# Mutating a nanobody against a Mailhella sulfur relay protein

The target is a TusE/DsrC/DsvC family sulfur relay protein from Mailhella, or possibly one domain of it.

Target sequence: MAEVSYEGKTFEVDEDGFLLRFDDWCPEWLDYVKESEGIAELSDDHKKVIDFLQDYYKKNGIAPMVRIMTKNTGYKLKDIYALFPSGPGKGACKMAGLPKPTGCV

Starting nanobody, numbered sequentially rather than by an antibody scheme: QVQLVESGGGLVQAGGSLRLSCGASGTLSVLNVMGWYRQASGKQRELVASIRIDGTASYADSVKGRFTISRDNAKNTVYLQMNSLKPEDTAVYYCKAILYGRAGDEFYWGQGTQVTVSS

Co-folded model of the target and the binder:
């Protein structure tokens, strides 16, 4: 367990920097990961992926596998990397406040 | 410790151009993300542009087409070419750099340089 401080707020994270508890997700967490990814502004496409990830996690208690993400959002893997440069796990799932995906690359 | 040294700020007439530079020292690592933020008087600080180690750049809508960010990885230096400047671009411009860590990323800030665009 580790801590991340951003703009005066502290977050508990796992050893790979994912939020320890989804319920700690907030706008400051979103901004932290967005800035770390080098993304200037989040588009509607970013928000669509994030919304899907959070809804999936709320229903299933785990992060979706990449194939499930691409199938359900309609974005190909290359589109996910274009939106989230660090990829579906460290980029998209992390930004959405999900735990580290199991079985990721 | 990473230290960021900025240069290139100043006073310029509307429609003019300015080039900001920011060099990083105190590390042998190439910084994962470098970028520019600005804060106008009485406003929240905003991201202007950022550039990743692979050269992928991202811009705020307000500066697209006018500003160009670039970097020299060998020098750990980031540049912001600002063209077609408007009075609205008047702000303190801050260099920012990010070094990825395993659990948390390290954020480094410059001291800021004033850019003033007169009409």
């Amino acid at each position: 367990m580790a801590e991340v401080s951003y703009e005066g707020k502290t977050f508990e994270v796992d050893e790979d920097g994912f939020l320890l508890r989804f319920d700690d997700w907030c706008p400051e967490w979103l901004d932290y990961v967005k800035e770390s990814e080098g993304i200037a502004e989040l588009s509607d496409d970013h928000k669509k992926v994030i919304d899907f990830l959070q809804d999936y996690y709320k229903k299933n208690g785990i992060a979706p596998m990449v194939r499930i993400m691409t199938k359900n959002t309609g974005y190909k893997l290359k589109d996910i990397y274009a939106l989230f440069p660090s990829g579906p796990g460290k980029g998209a799932c992390k930004m959405a406040g999900l735990p580290k995906p199991t079985g990721c690359v | 410790q990473v230290q960021l040294v900025e240069s290139g700020g100043g006073l310029v007439q509307a429609g003019g151009s300015l080039r900001l530079s920011c060099g990083a020292s105190g590390t042998l690592s190439v910084l994962n993300v470098m970028g520019w933020y600005r804060q106008a008087s009485g406003k929240q600080r905003e991201l202007v542009a950022s550039i990743r180690i692979d050269g992928t750049a991202s811009y705020a809508d307000s500066v697209k087409g006018r500003f160009t960010i670039s970097r020299d990885n060998a020098k750990n230096t980031v540049y912001l070419q600002m063209n077609s400047l408007k009075p609205e671009d008047t702000a303190v411009y801050y260099c920012k750099a990010i070094l990825y860590g395993r659990a948390g990323d390290e954020f480094y800030w410059g001291q800021g340089t004033q850019v003033t665009v007169s009409s």

All structures and outcomes here are a model's predictions, plausible but unverified by experiment.

## Round 1: Arg102Tyr+Asp105Tyr

The reference, meaning the best design so far, begins as the starting nanobody. In its CDR3 loop, Arg102 forms a salt bridge with target Asp16, while Asp105 hydrogen-bonds to target Ser36 and, through its backbone, to Tyr32. What is the net effect on binding when both become tyrosine?

Result: A large predicted loss. The model cannot place the variant confidently on the target. Two charged residues give way to bulky rings, probably disrupting their polar contacts, but neither mutation can be blamed individually.

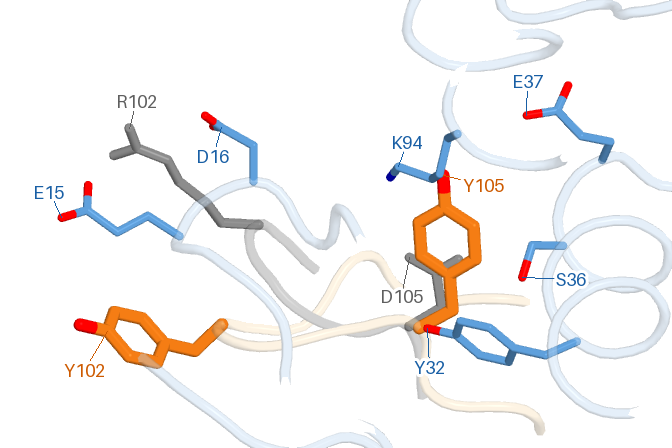
Arg102Tyr+Asp105Tyr near target Glu15, Asp16, Tyr32 and Ser36, with old side chains gray, new ones orange and target residues blue. These views use one predicted model apiece and draw its polar contacts as dashes; a bond that most other predictions lack is treated as absent in the text.

## Round 2: Val33Ala

Binder Val33, in CDR1, only grazes target Glu35, Ser36 and Gly38. What does shortening it to alanine do to affinity?

Result: It lowers predicted affinity sharply, leaving no reliable binding pose. Such light contacts hardly explain this. Valine's branched side chain may fill space that supports the neighboring binder loops.

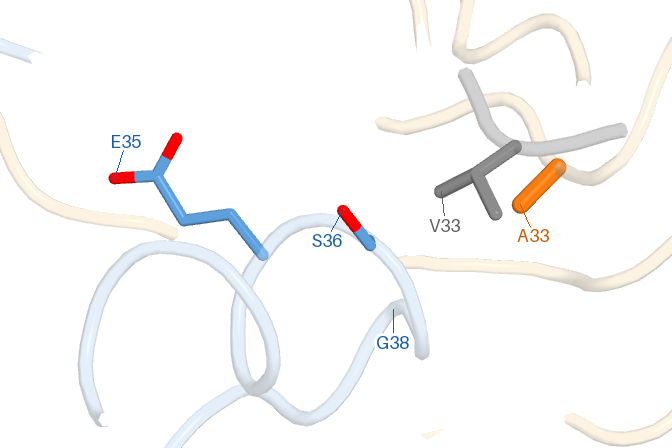
Val33Ala beside target Glu35, Ser36 and Gly38.

## Round 3: Val33Ser+Asp105Ala

Binder Val33 lies lightly against target Glu35, Ser36 and Gly38, and binder Asp105 bonds to target Tyr32 and Ser36. Say we engineer in serine and alanine, respectively. Gain, loss or no real change?

Result: A large predicted loss, again without a dependable pose. Alanine has no side-chain group to bond with target Ser36, but round 2 suggests that shrinking binder position 33 could be enough by itself.

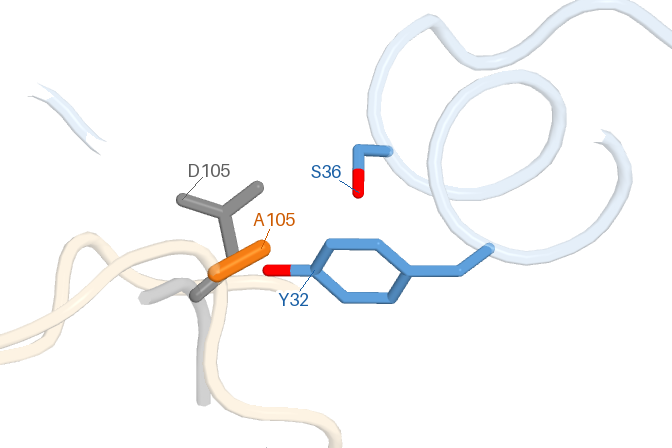
Asp105Ala, one of the two mutations, near target Tyr32 and Ser36.

## Round 4: Val30Pro

Binder Val30, in CDR1, has no lasting contact with the target. Is binding lost with proline here?

Result: No, predicted binding is about preserved, and the reference stays. Proline makes no lasting contact either, and the loop seems to tolerate its rigidity. Binder Arg52 loses its salt bridge with target Glu37, and binder Ser58 its packing on target Ala40, at no evident cost.

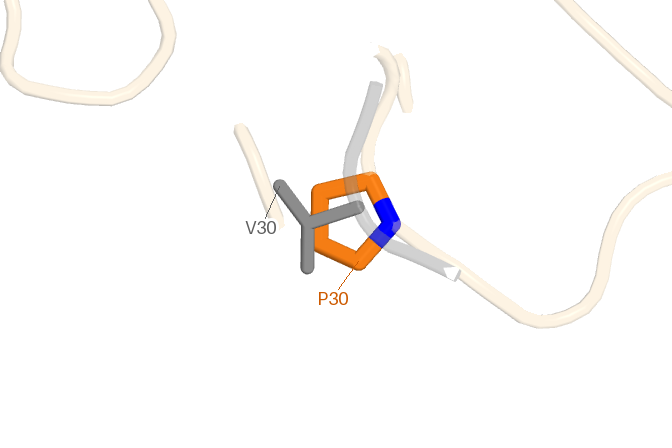
Val30Pro, with no target residue close enough to be drawn.

## Round 5: Ser50Ala

Binder Ser50, in CDR2, rests on target Gly38 and hydrogen-bonds to its backbone. With alanine, does the binder become less sticky?

Result: No, it is predicted to become stickier, and Ser50Ala enters the reference. Alanine keeps the packing without the hydrogen bond, and binder Arg102 gains packing on target Glu15 and a bond to its backbone. Burying a hydroxyl means stripping away its water, a cost that serine's bond may not have repaid.

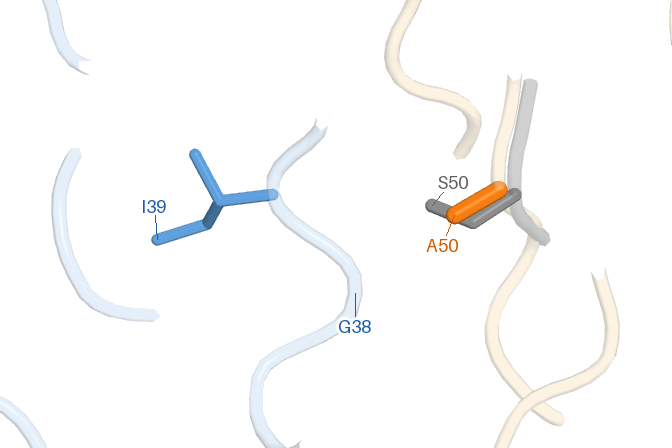
Ser50Ala next to target Gly38 and Ile39.

## Round 6: Arg52Gln

Binder Arg52, in CDR2, forms a salt bridge with target Glu37, bonds to that residue's backbone and lies against Pro85. How does glutamine look for binding?

Result: Poor; predicted binding deteriorates greatly. Glutamine keeps the backbone bond and the proline contact but cannot form the salt bridge. Binder Ile98 gains a contact, while binder Val33, Ser58 and Arg102 each lose one. Positive charge probably suits this acidic surface, although round 4 lost the same bridge harmlessly, so the wider shifts may matter too.

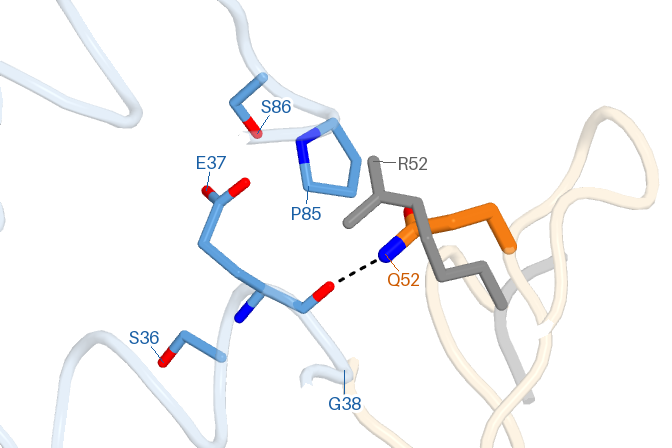
Arg52Gln near target Glu37, Gly38 and Pro85.

## Round 7: Ala50Asn

Binder Ala50 sits against target Gly38. What is the net effect on binding of putting asparagine there?

Result: A net loss in predicted binding. Asparagine still touches the glycine, but binder Tyr37, Ser58 and Asp61 each lose a contact, with target Glu35, Ile39 and Glu41 respectively. Since alanine beats both serine and asparagine, this spot appears to prefer a small, nonpolar side chain.

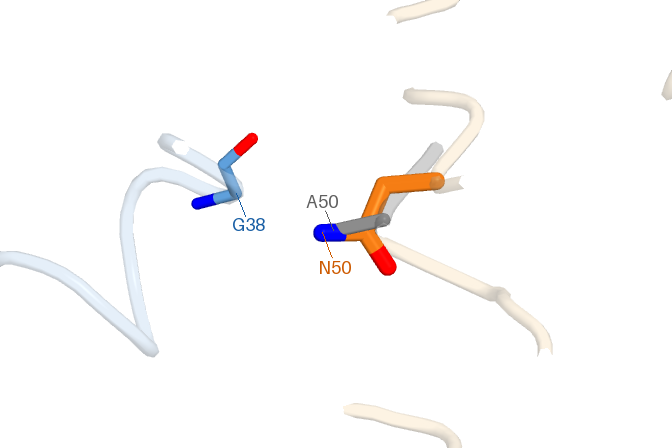
Ala50Asn beside target Gly38.

## Round 8: Val33Leu

In the current reference, binder Val33 packs against target Gly38. What does the longer leucine do to affinity?

Result: It lowers predicted affinity greatly. Leucine still meets the glycine, but binder Ser58 and Asp61 lose contacts with target Ile39 and Glu41. Binder Arg102 gains packing on target Asp16 while losing a salt bridge with Glu15. With smaller and larger residues both faring badly, position 33 seems to need valine's particular size and shape.

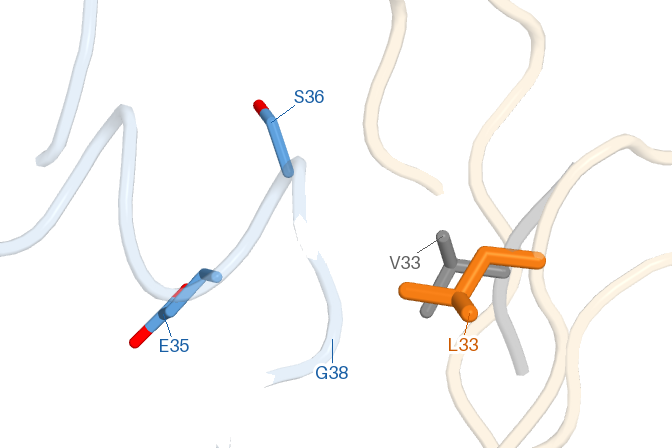
Val33Leu near target Glu35, Ser36 and Gly38.

## Round 9: Ser58Lys

Binder Ser58, in CDR2, touches target Ile39 and hydrogen-bonds to the backbone of Ala40. Say we engineer in lysine. Gain, loss or no real change?

Result: A large predicted loss, with no trustworthy pose. Target Glu41 is nearby, but lysine is probably too long for a site where serine lies close against the target's loop. An acidic surface does not necessarily reward positive charge everywhere.

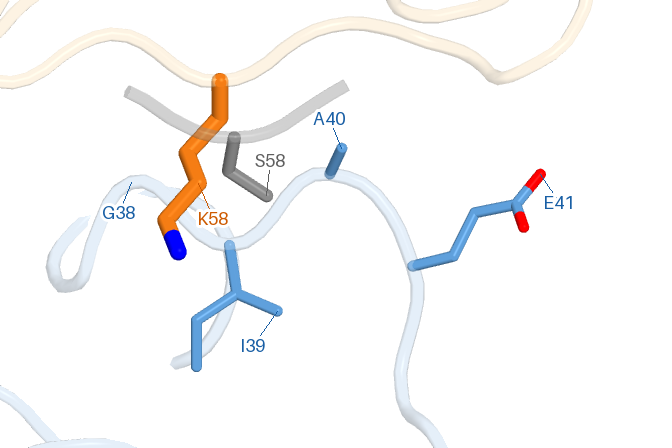
Ser58Lys alongside target Gly38, Ile39, Ala40 and Glu41.

## Round 10: Thr56Arg

Binder Thr56, also in CDR2, makes no consistent contact with the target. Is binding lost with arginine?

Result: No, the model predicts a gain, and Thr56Arg joins the reference. Arginine hydrogen-bonds to the backbone of target Tyr81 and packs on Pro85. Its length likely lets it reach the end of a target helix, where exposed carbonyl oxygens suit a positively charged hydrogen-bond donor.

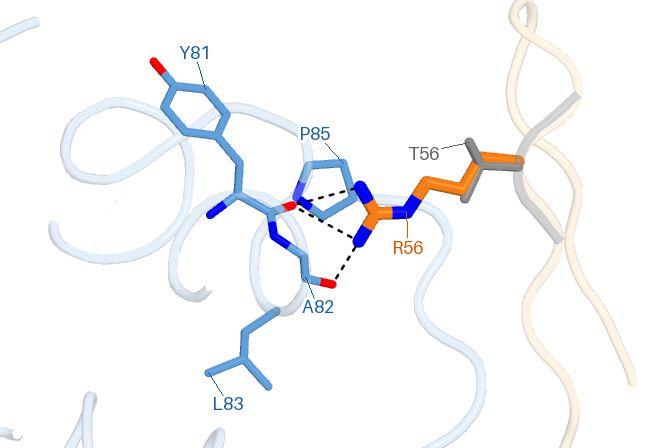
Thr56Arg near target Tyr81, Ala82, Leu83 and Pro85.

## Round 11: Lys96Leu

Binder Lys96, at the base of CDR3, forms a salt bridge with Glu35 on a target helix. With leucine, does the binder become less sticky?

Result: Yes, it is predicted to be far less sticky, and the model finds no convincing pose. Leucine cannot offset the glutamate's charge, so that charge is probably left poorly compensated within the interface.

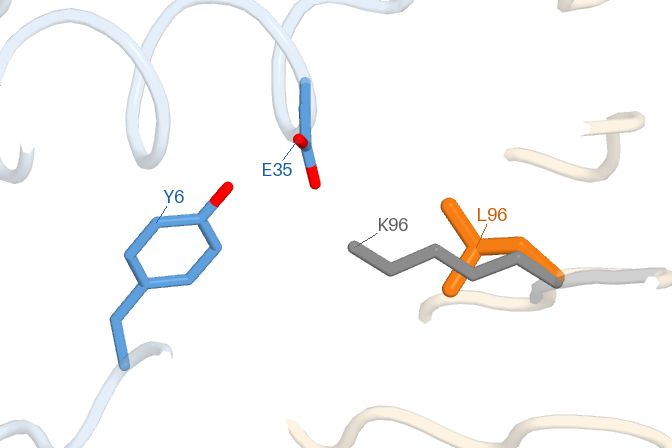
Lys96Leu, laid onto the earlier design's pose, near target Tyr6 and Glu35.

## Round 12: Ser58Met+Asp105Met

Binder Ser58 contacts target Ile39 and Ala40, while binder Asp105 bonds to target Tyr32 and Ser36. How does methionine at both positions look for binding?

Result: Poor; predicted binding falls steeply and the pose becomes uncertain. Both sites trade a short polar side chain for a longer, greasy one. Crowding at position 58 would fit round 9, but either mutation, or both, could be responsible.

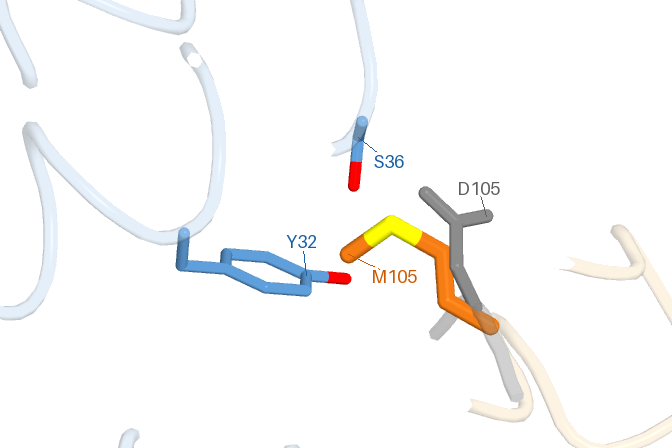
Asp105Met, one of the two mutations, laid onto the earlier design's pose near target Tyr32 and Ser36.

## Round 13: Gly104Met

Binder Gly104, in CDR3, just brushes target Val4 and Tyr32. What is the net effect on binding when it becomes methionine?

Result: No real net effect is predicted, so the reference keeps glycine. Methionine only skims target Glu3, Val4 and Tyr32, while binder Arg102 gains packing on target Asp16. There seems to be room for a side chain here, but little for it to grip.

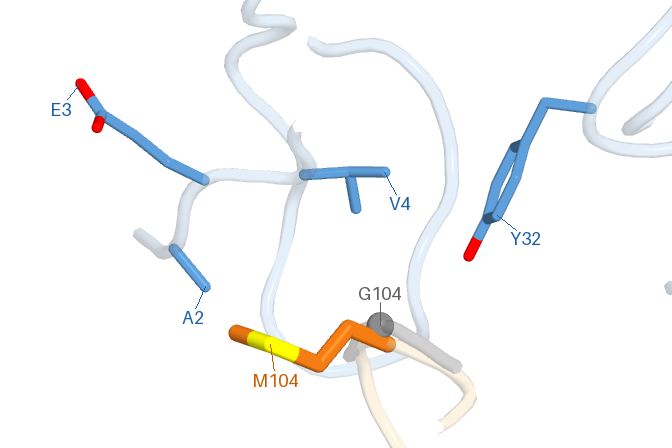
Gly104Met near target Ala2, Glu3, Val4 and Tyr32.

## Round 14: Tyr100His

Binder Tyr100, in CDR3, leans on target Ser36 and hydrogen-bonds to its backbone. What does histidine do to affinity?

Result: It raises predicted affinity, and Tyr100His is carried forward. Histidine keeps the backbone bond and adds one to the serine's side chain, while binder Asp105 gains packing on target Tyr32. The smaller ring, with its two nitrogens, probably matches this polar spot better.

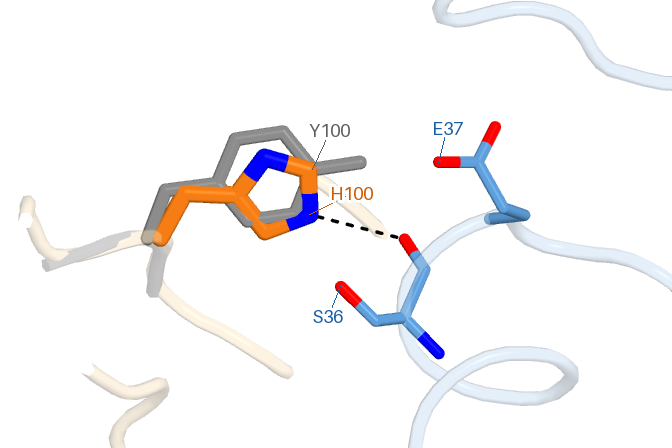
Tyr100His beside target Ser36 and Glu37.

## Round 15: Leu31Phe+Phe107Met

Binder Leu31, in CDR1, has no sustained target contact, whereas Phe107, in CDR3, packs against target Tyr6 and Tyr32. Say we engineer in phenylalanine at 31 and methionine at 107. Gain, loss or no real change?

Result: A predicted gain, and both mutations enter the reference. Binder Phe31 makes no steady contact and Met107 touches the same two tyrosines, so the contacts do not explain the improvement. Flexible methionine might fit the rings better, or phenylalanine might steady CDR1, but neither is tested alone.

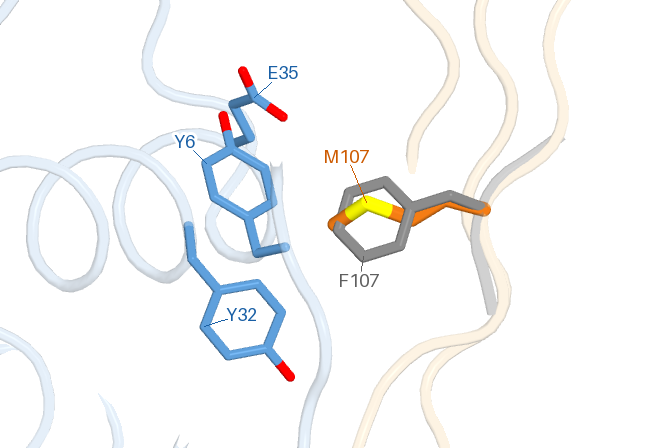
Phe107Met, one of the two mutations, near target Tyr6, Tyr32 and Glu35.

## Round 16: Ala103Ser

Binder Ala103, in CDR3, makes glancing contacts with target Ala2, Val4, Tyr32 and the stretch from Val13 to Gly17. Is binding lost with serine?

Result: No, predicted binding is roughly preserved, and the reference is unchanged. Serine packs on target Glu15 but adds no hydrogen bond, which may be why its hydroxyl brings no advantage.

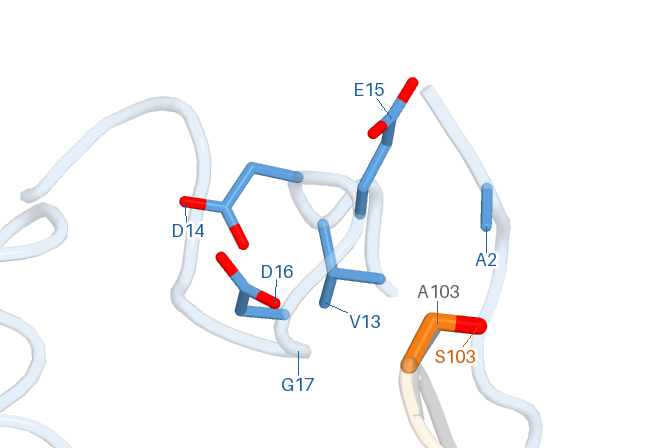
Ala103Ser near target Val13, Asp14, Glu15, Asp16 and Gly17.

## What this target wants from a binder

The best design carries Leu31Phe+Ser50Ala+Thr56Arg+Tyr100His+Phe107Met. It has a confidently modelled interface and is predicted to bind far better than the starting nanobody.

Final sequence: QVQLVESGGGLVQAGGSLRLSCGASGTLSVFNVMGWYRQASGKQRELVAAIRIDGRASYADSVKGRFTISRDNAKNTVYLQMNSLKPEDTAVYYCKAILHGRAGDEMYWGQGTQVTVSS

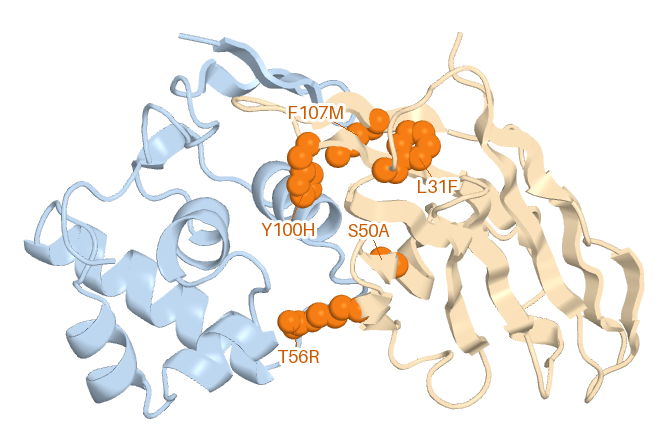
The whole final complex, with the target pale blue, the binder pale orange and side chains that differ from the start as orange spheres.

The predictions favor positive charges placed to meet specific target groups. Binder Lys96 pairs with target Glu35, and Arg52 with Glu37, and neutral replacements for either are costly. Binder Arg102 pairs with target Glu15 and Asp16, though it is never mutated alone. Binder Arg56 reaches the backbone of target Tyr81 and Ala82.

Along the target's Gly38 to Ala40 loop, the predictions favor a close fit from compact side chains: valine at binder position 33, alanine at 50 and serine at 58. The binder's framework flanks these with Tyr37 on target Glu35, Leu47 on Ala40 and Asp61 on Glu41, all untested by mutation.

At target Ser36, the model favors hydrogen-bonding partners, supplied by binder His100 and Asp105. Every variant replacing Asp105 fares badly, but each carries a second mutation. Target Tyr6 and Tyr32 accept hydrophobic packing from binder position 107, where methionine is favored together with Phe31.

The predictions argue against removing the binder's charges at 52 and 96, resizing Val33, making position 50 polar or lengthening position 58. The changes tried at binder positions 30, 103 and 104 are tolerated but offer no predicted gain.